Researcher: The target is a bacterial DUF3788 domain-containing protein. The site combines exposed strands with neighbouring helices and loops, and the binder is a nanobody, numbered sequentially along its chain.

Target: MEDLLKEETYSFVSPRDKKFIIAFDAEMDRLGYTSNQTIGDGYCWGRKMIIYTKAGVKSKKSYARIYLRENNLILRMYFSSVDKQRQAIEQAPDYIQQAFTGDYGACKHCHNMKEDSSCSHRKSYTIHGKQYEFCDGFAFWFFSPDLARIPEYIKLFLAFYPEKRKK

Starting nanobody: QVQLAETGGGLVQPGGARTLSCAASESLSNINLMGWYRQAPGKPRELVAEIDNDGYTRYGDSLKGRFTISRDNAANTVNLQMNNLAPEDTALYYCNALILRGREVYDYWGQGTQVTVSS

Here is the predicted structure of the unmutated complex.
Amino acid sequence: MEDLLKEETYSFVSPRDKKFIIAFDAEMDRLGYTSNQTIGDGYCWGRKMIIYTKAGVKSKKSYARIYLRENNLILRMYFSSVDKQRQAIEQAPDYIQQAFTGDYGACKHCHNMKEDSSCSHRKSYTIHGKQYEFCDGFAFWFFSPDLARIPEYIKLFLAFYPEKRKK
Amino acid sequence: QVQLAETGGGLVQPGGARTLSCAASESLSNINLMGWYRQAPGKPRELVAEIDNDGYTRYGDSLKGRFTISRDNAANTVNLQMNNLAPEDTALYYCNALILRGREVYDYWGQGTQVTVSS
């Protein structure tokens, strides 16, 4: 990842944001999740994108993405069954909790939904006694992720995707 | 669709202070991240400061402690207090808003306000 980000194509990414990408990629690789050292098109979410999938399996399920943007990064992490991790979220720093208490991925922004909410992907969860909605299968959004926050991002990720014991 | 208007630029003597203000055409509660960027002639645009809906802030590395970003919900503005200005702070200062709507991310930029620090 570090050598790849030295290419002129990625000169639009600030040195600060490159440090985040390199460190986060190293942590995900250590946990068994791979970028395949590939940076693709970010479409409408950023100029470029890194996708994390589980190493050594057939599934192409996305577990996390980094969108590379001229001014900042966006980190997305894909979580289901949020209520099972309520305590971990409630005990996390505010910058973790805000991804779950914000309006990110709420069905009210879905252009494919009718007003009466008949979609089977609509899910809810409770944080600090308040109910929130999300579209199951959407990611949770972490805007302008910071190098110093990586331990908390990884702690959150492992709450949803525990490590298997190494042989 | 979101309009941003910067004010407060101008000529400042070294060691001086100035407040930039960014007025948004949409409520700040509907904007996920607002920030100030600057571009000096011949240099790339760089982050000065940003603030999210929860009041969390991030600053550019070269600006330690001299600049403060804040949000004024009553005025619907995001303000940048700049202290101890030096000639190297001379730049065009831009306001930016990042909005997530559904599955799409939108950036909106102001036209910029010039800050010139003269000797």

Modeller: All structures and binding outcomes here are computed predictions, not assay measurements.

Researcher: The first trial is E50K+D52N+R58T+G102V. In CDR2, E50 hydrogen-bonds to target S144, D52 to target Q98, and R58 salt-bridges target D17. CDR3's G102 grazes target H109.

Modeller: The modelled interaction gets much weaker, with no reliable pose. Changing so many charges may disrupt CDR2's polar contacts, but no substitution is isolated.

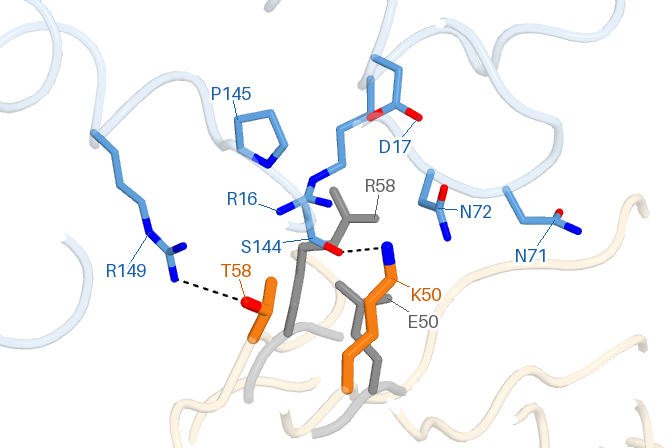
R58T and E50K near target R16, D17 and S144, with old side chains gray, new ones orange and target residues blue. In every panel, a dashed line is a polar contact in that particular model; the text follows the consensus of the predictions, so the two can differ.

Researcher: What about D52N+D54N? Beside D52, D54 only brushes target Q98.

Modeller: The predicted effect is negative. N52 keeps the hydrogen bond, but binder R58 trades its salt bridge with target D17 for contact with S144, possibly a poor exchange.

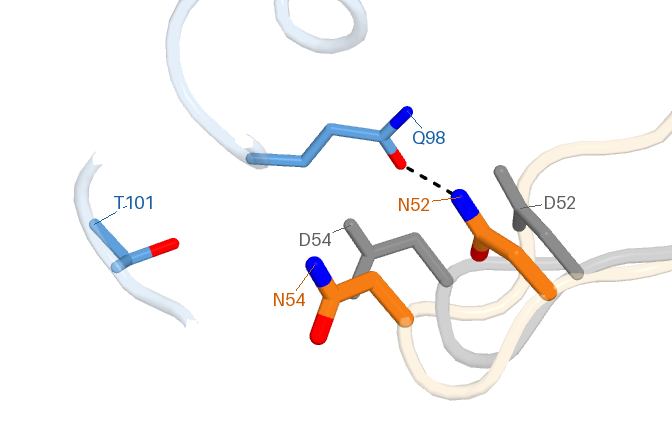
D52N and D54N near target Q98 and T101.

Researcher: And Y56D? This CDR2 tyrosine rests against target R149.

Modeller: It is predicted to bind far more weakly, and its placement is uncertain. Arginine probably needs the ring to lie against, which an opposite charge cannot replace.

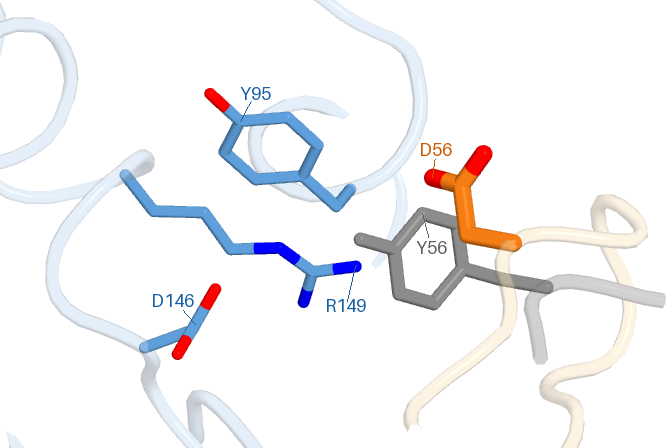
Y56D near target Y95, D146 and R149.

Researcher: Next is N53T+E104K. CDR2's N53 has no lasting contact, and CDR3's E104 grazes target W45.

Modeller: This is computed to be favorable and becomes the current lead. T53 stays unengaged, while K104 packs against target C44. That may help, though either substitution could be responsible.

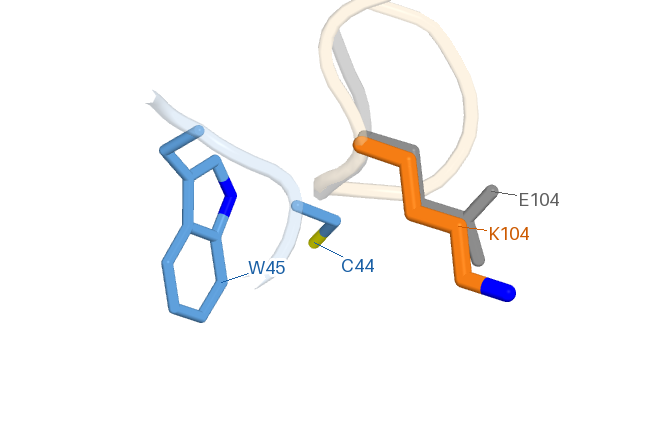
E104K near target C44 and W45.

Researcher: L33R+L100F? CDR1's L33 skims target N72 and S144; CDR3's L100 nestles against target Y104, W141 and F143.

Modeller: The predicted effect is strongly negative, without a dependable pose. Either larger side chain might crowd the site.

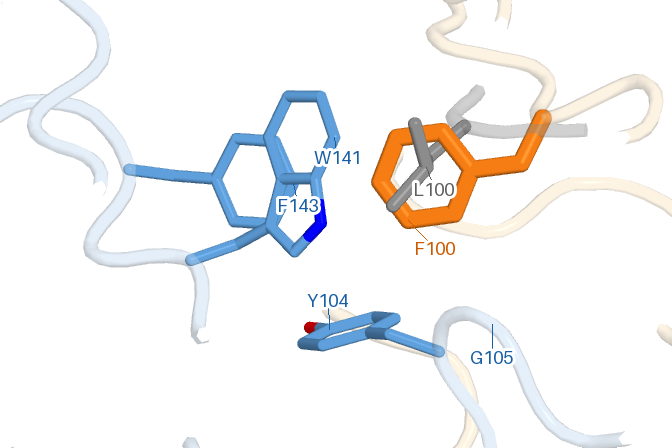
L100F near target Y104, W141 and F143.

Researcher: In CDR3, L98 touches target R69 and F143, and R103 hydrogen-bonds to target W45's backbone. What does L98F+R103K do?

Modeller: The modelled interaction gets much weaker. K103 keeps that bond and F98 reaches target I74, but binder V105 loses I74 and binder N32 loses target F143. The ring may displace its neighbours.

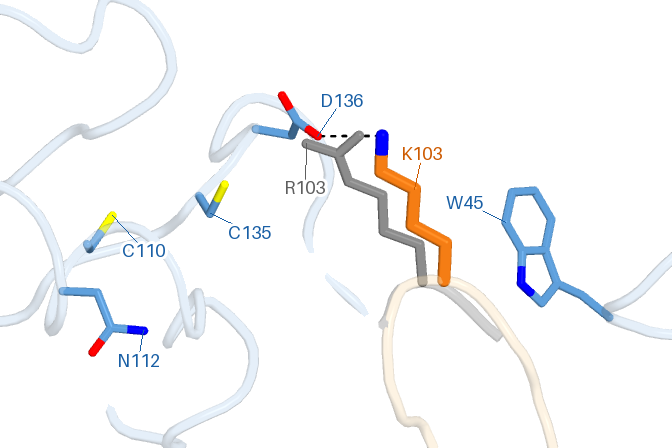
R103K near target W45 and C135.

Researcher: How about Y56F? In the current lead, Y56 both packs against and hydrogen-bonds to target R149.

Modeller: It is computed to be unfavorable. F56 touches target D146 and R149 but cannot make the hydrogen bond, the likely cost in this setting.

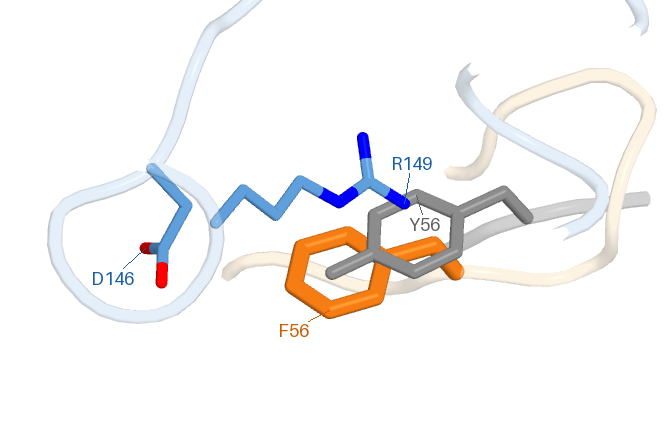
Y56F near target D146 and R149.

Researcher: K104F+D107E? K104 lies against target C44, and CDR3's D107 salt-bridges target R69.

Modeller: The design is predicted to bind more weakly. E107 keeps the bridge, but F104 finds no stable partner, and binder L98 and V105 lose target F143 and W45 respectively. The loop may sit less snugly.

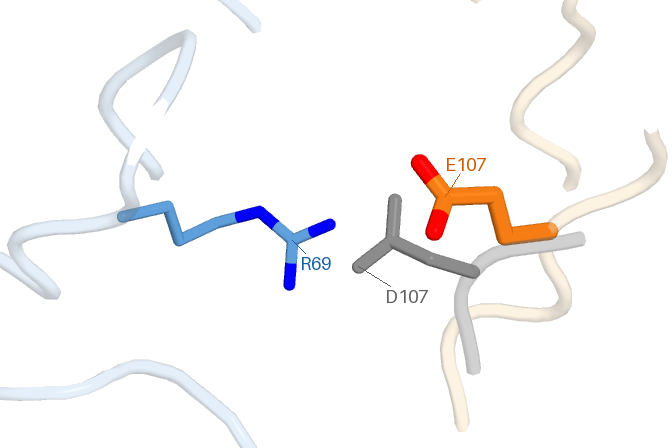
D107E near target R69.

Researcher: What of N32Q, where CDR1 meets target F143?

Modeller: Predicted binding is essentially unchanged, and the current lead stays. Q32 keeps that contact, suggesting either amide fits.

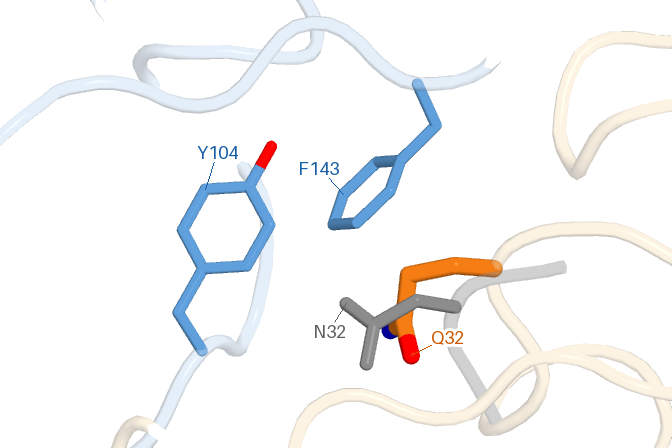
N32Q near target Y104 and F143.

Researcher: E50D+L100I alters the hydrogen bond partner of target S144 and the leucine among the target's aromatics.

Modeller: The predicted effect is negative. D50 keeps the bond, while I100 holds target W141 and F143 but misses Y104. Branching nearer the backbone may suit this patch less well.

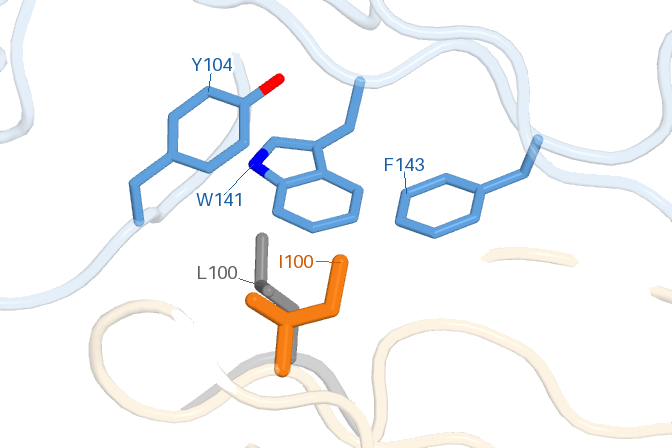
L100I near target Y104, W141 and F143.

Researcher: And E50Y+D52P+L98D+V105L? E50 bonds to target S144, D52 now grazes Q98, L98 contacts R69 and F143, and CDR3's V105 touches W45, I74 and W141.

Modeller: This is computed to be highly unfavorable, with no trustworthy pose. Burying aspartate against F143 or constraining CDR2 with proline could each be responsible.

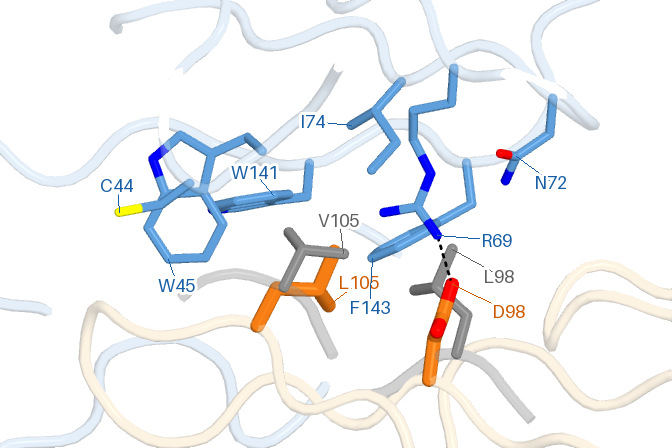
L98D and V105L near target W45, R69, I74 and F143.

Researcher: D54S? The aspartate currently leans on target Q98.

Modeller: The modelled interaction gets stronger, making this the current lead. S54 only skims target D94, Y95 and Q98, so contacts explain little. Removing an acid near D94 may help, although D54N did so too and fared worse alongside D52N.

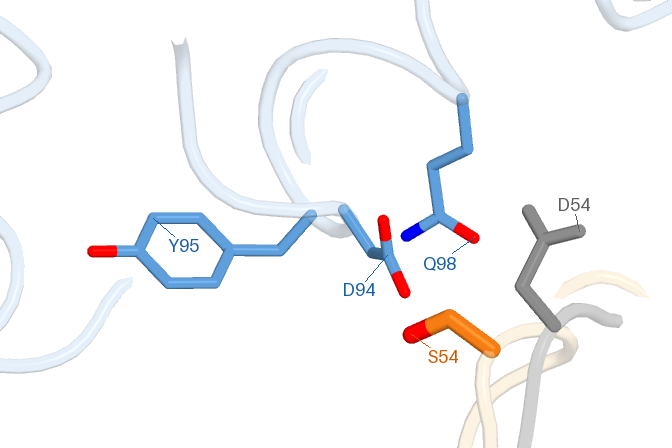
D54S near target D94, Y95 and Q98.

Researcher: Then N32D+V105I. N32 touches target Y104 and F143; V105 touches target W45, I74 and W141.

Modeller: It is predicted to bind more weakly. I105 keeps those partners, but D32 loses Y104, and binder R58 loses a hydrogen bond to target S144. A charge may be unwelcome beside the rings.

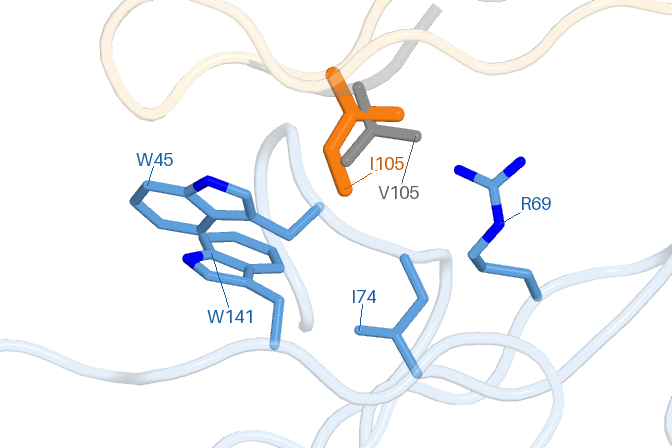
V105I near target W45, I74 and W141.

Researcher: What about Y56F+R58K+Y59D+V105P? Y56 now packs against target Y95 and R149, R58 engages R16, D17 and S144, and CDR2's Y59 makes a backbone hydrogen bond with R16. V105 sits as before.

Modeller: The predicted effect is positive, and all are carried forward. F56, K58 and D59 keep those contacts, while P105 retains target W45 and I74. Proline may stiffen CDR3, but the contacts don't explain the gain. Y56 had already lost its hydrogen bond, perhaps making Y56F less costly than before.

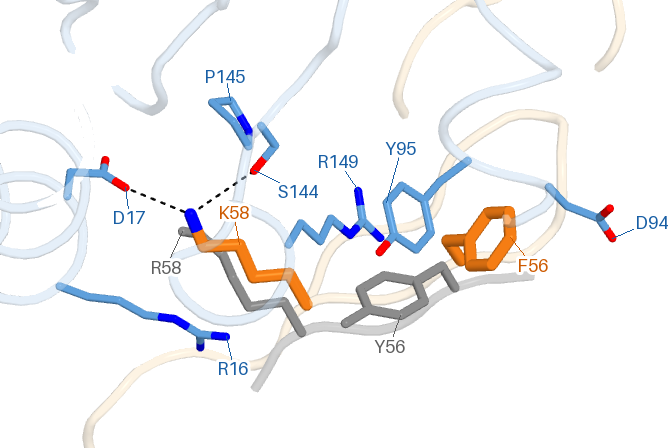
R58K and Y56F near target R16, D17, Y95 and R149.

Researcher: N30R+L98V? CDR1's N30 hardly reaches target D103, and L98 touches target R69 and F143.

Modeller: The pair is computed to be favorable and becomes the current lead. R30 forms a salt bridge with D103, while V98 keeps only F143. The new charge pairing is a plausible cause, though not isolated.

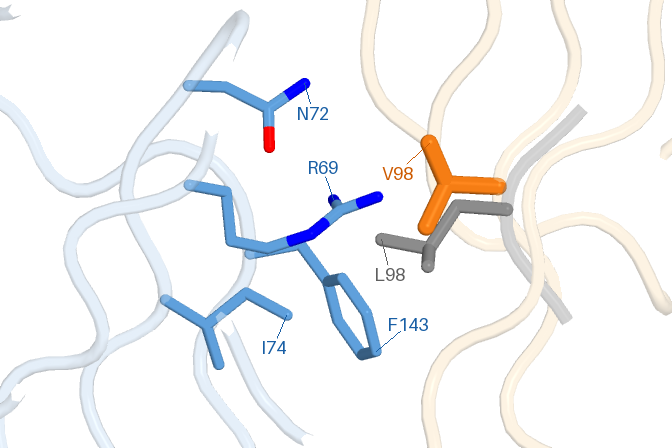
L98V near target R69, I74 and F143.

Researcher: And R103G? The arginine bonds to target W45's backbone and lies against target F138.

Modeller: The predicted effect is neutral, so R103 stays. Glycine loses F138 but keeps the bond, suggesting the side chain contributes little.

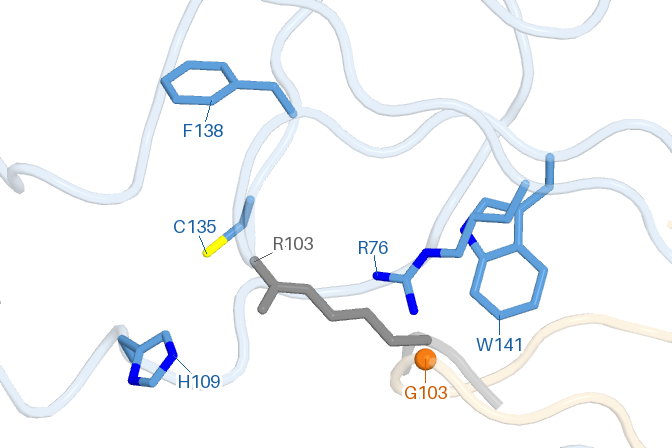
R103G near target R76, F138 and W141.

Researcher: L33M+E50G+T53Q+L100K? L33 now packs against target N72 and S144, E50 bonds to S144, T53 bonds to Q98, and L100 meets Y104, W141 and F143.

Modeller: The modelled interaction gets weaker. M33 adds target F143, but G50 and Q53 lose their hydrogen bonds, and K100 misses target Y104. Any of these losses could contribute.

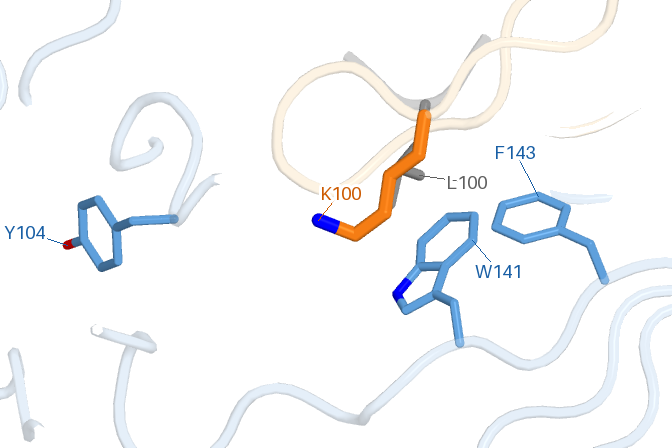
L100K near target Y104, W141 and F143.

Researcher: Which design is best overall?

Modeller: The one carrying N30R+N53T+D54S+Y56F+R58K+Y59D+L98V+E104K+V105P. It is predicted to bind far more tightly than the start, with a confidently modelled interface.

Final nanobody: QVQLAETGGGLVQPGGARTLSCAASESLSRINLMGWYRQAPGKPRELVAEIDTSGFTKDGDSLKGRFTISRDNAANTVNLQMNNLAPEDTALYYCNAVILRGRKPYDYWGQGTQVTVSS

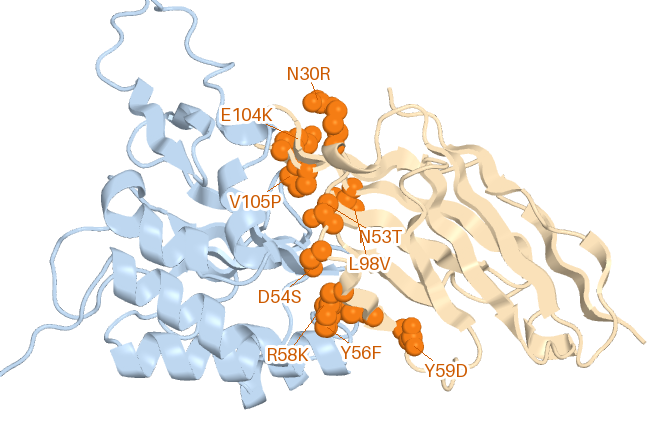
The final complex, with target pale blue, binder pale orange and side chains differing from the start as orange spheres.

Researcher: What does this target want from a binder?

Modeller: The predictions favor compact hydrophobic side chains in CDR3: V98 against target F143, L100 against target Y104, W141 and F143, and P105 against target W45 and I74. They favor a ring at binder position 56 against target R149, a small neutral residue at 54, and an amide at 32.

Around these, the best design pairs charges: binder R30 with target D103, D52 with target R149, K58 with target D17, and D107 with target R69. Binder E50 and T53 hydrogen-bond to target S144 and Q98, and K104 rests on target C44. Position 103 appears to need little beyond its backbone.

The predictions argue against aspartate at binder position 56. More tentatively, since these came in combinations, avoid replacing E50, D52 or L100, putting an acid at 32, or placing a ring or charge at 98.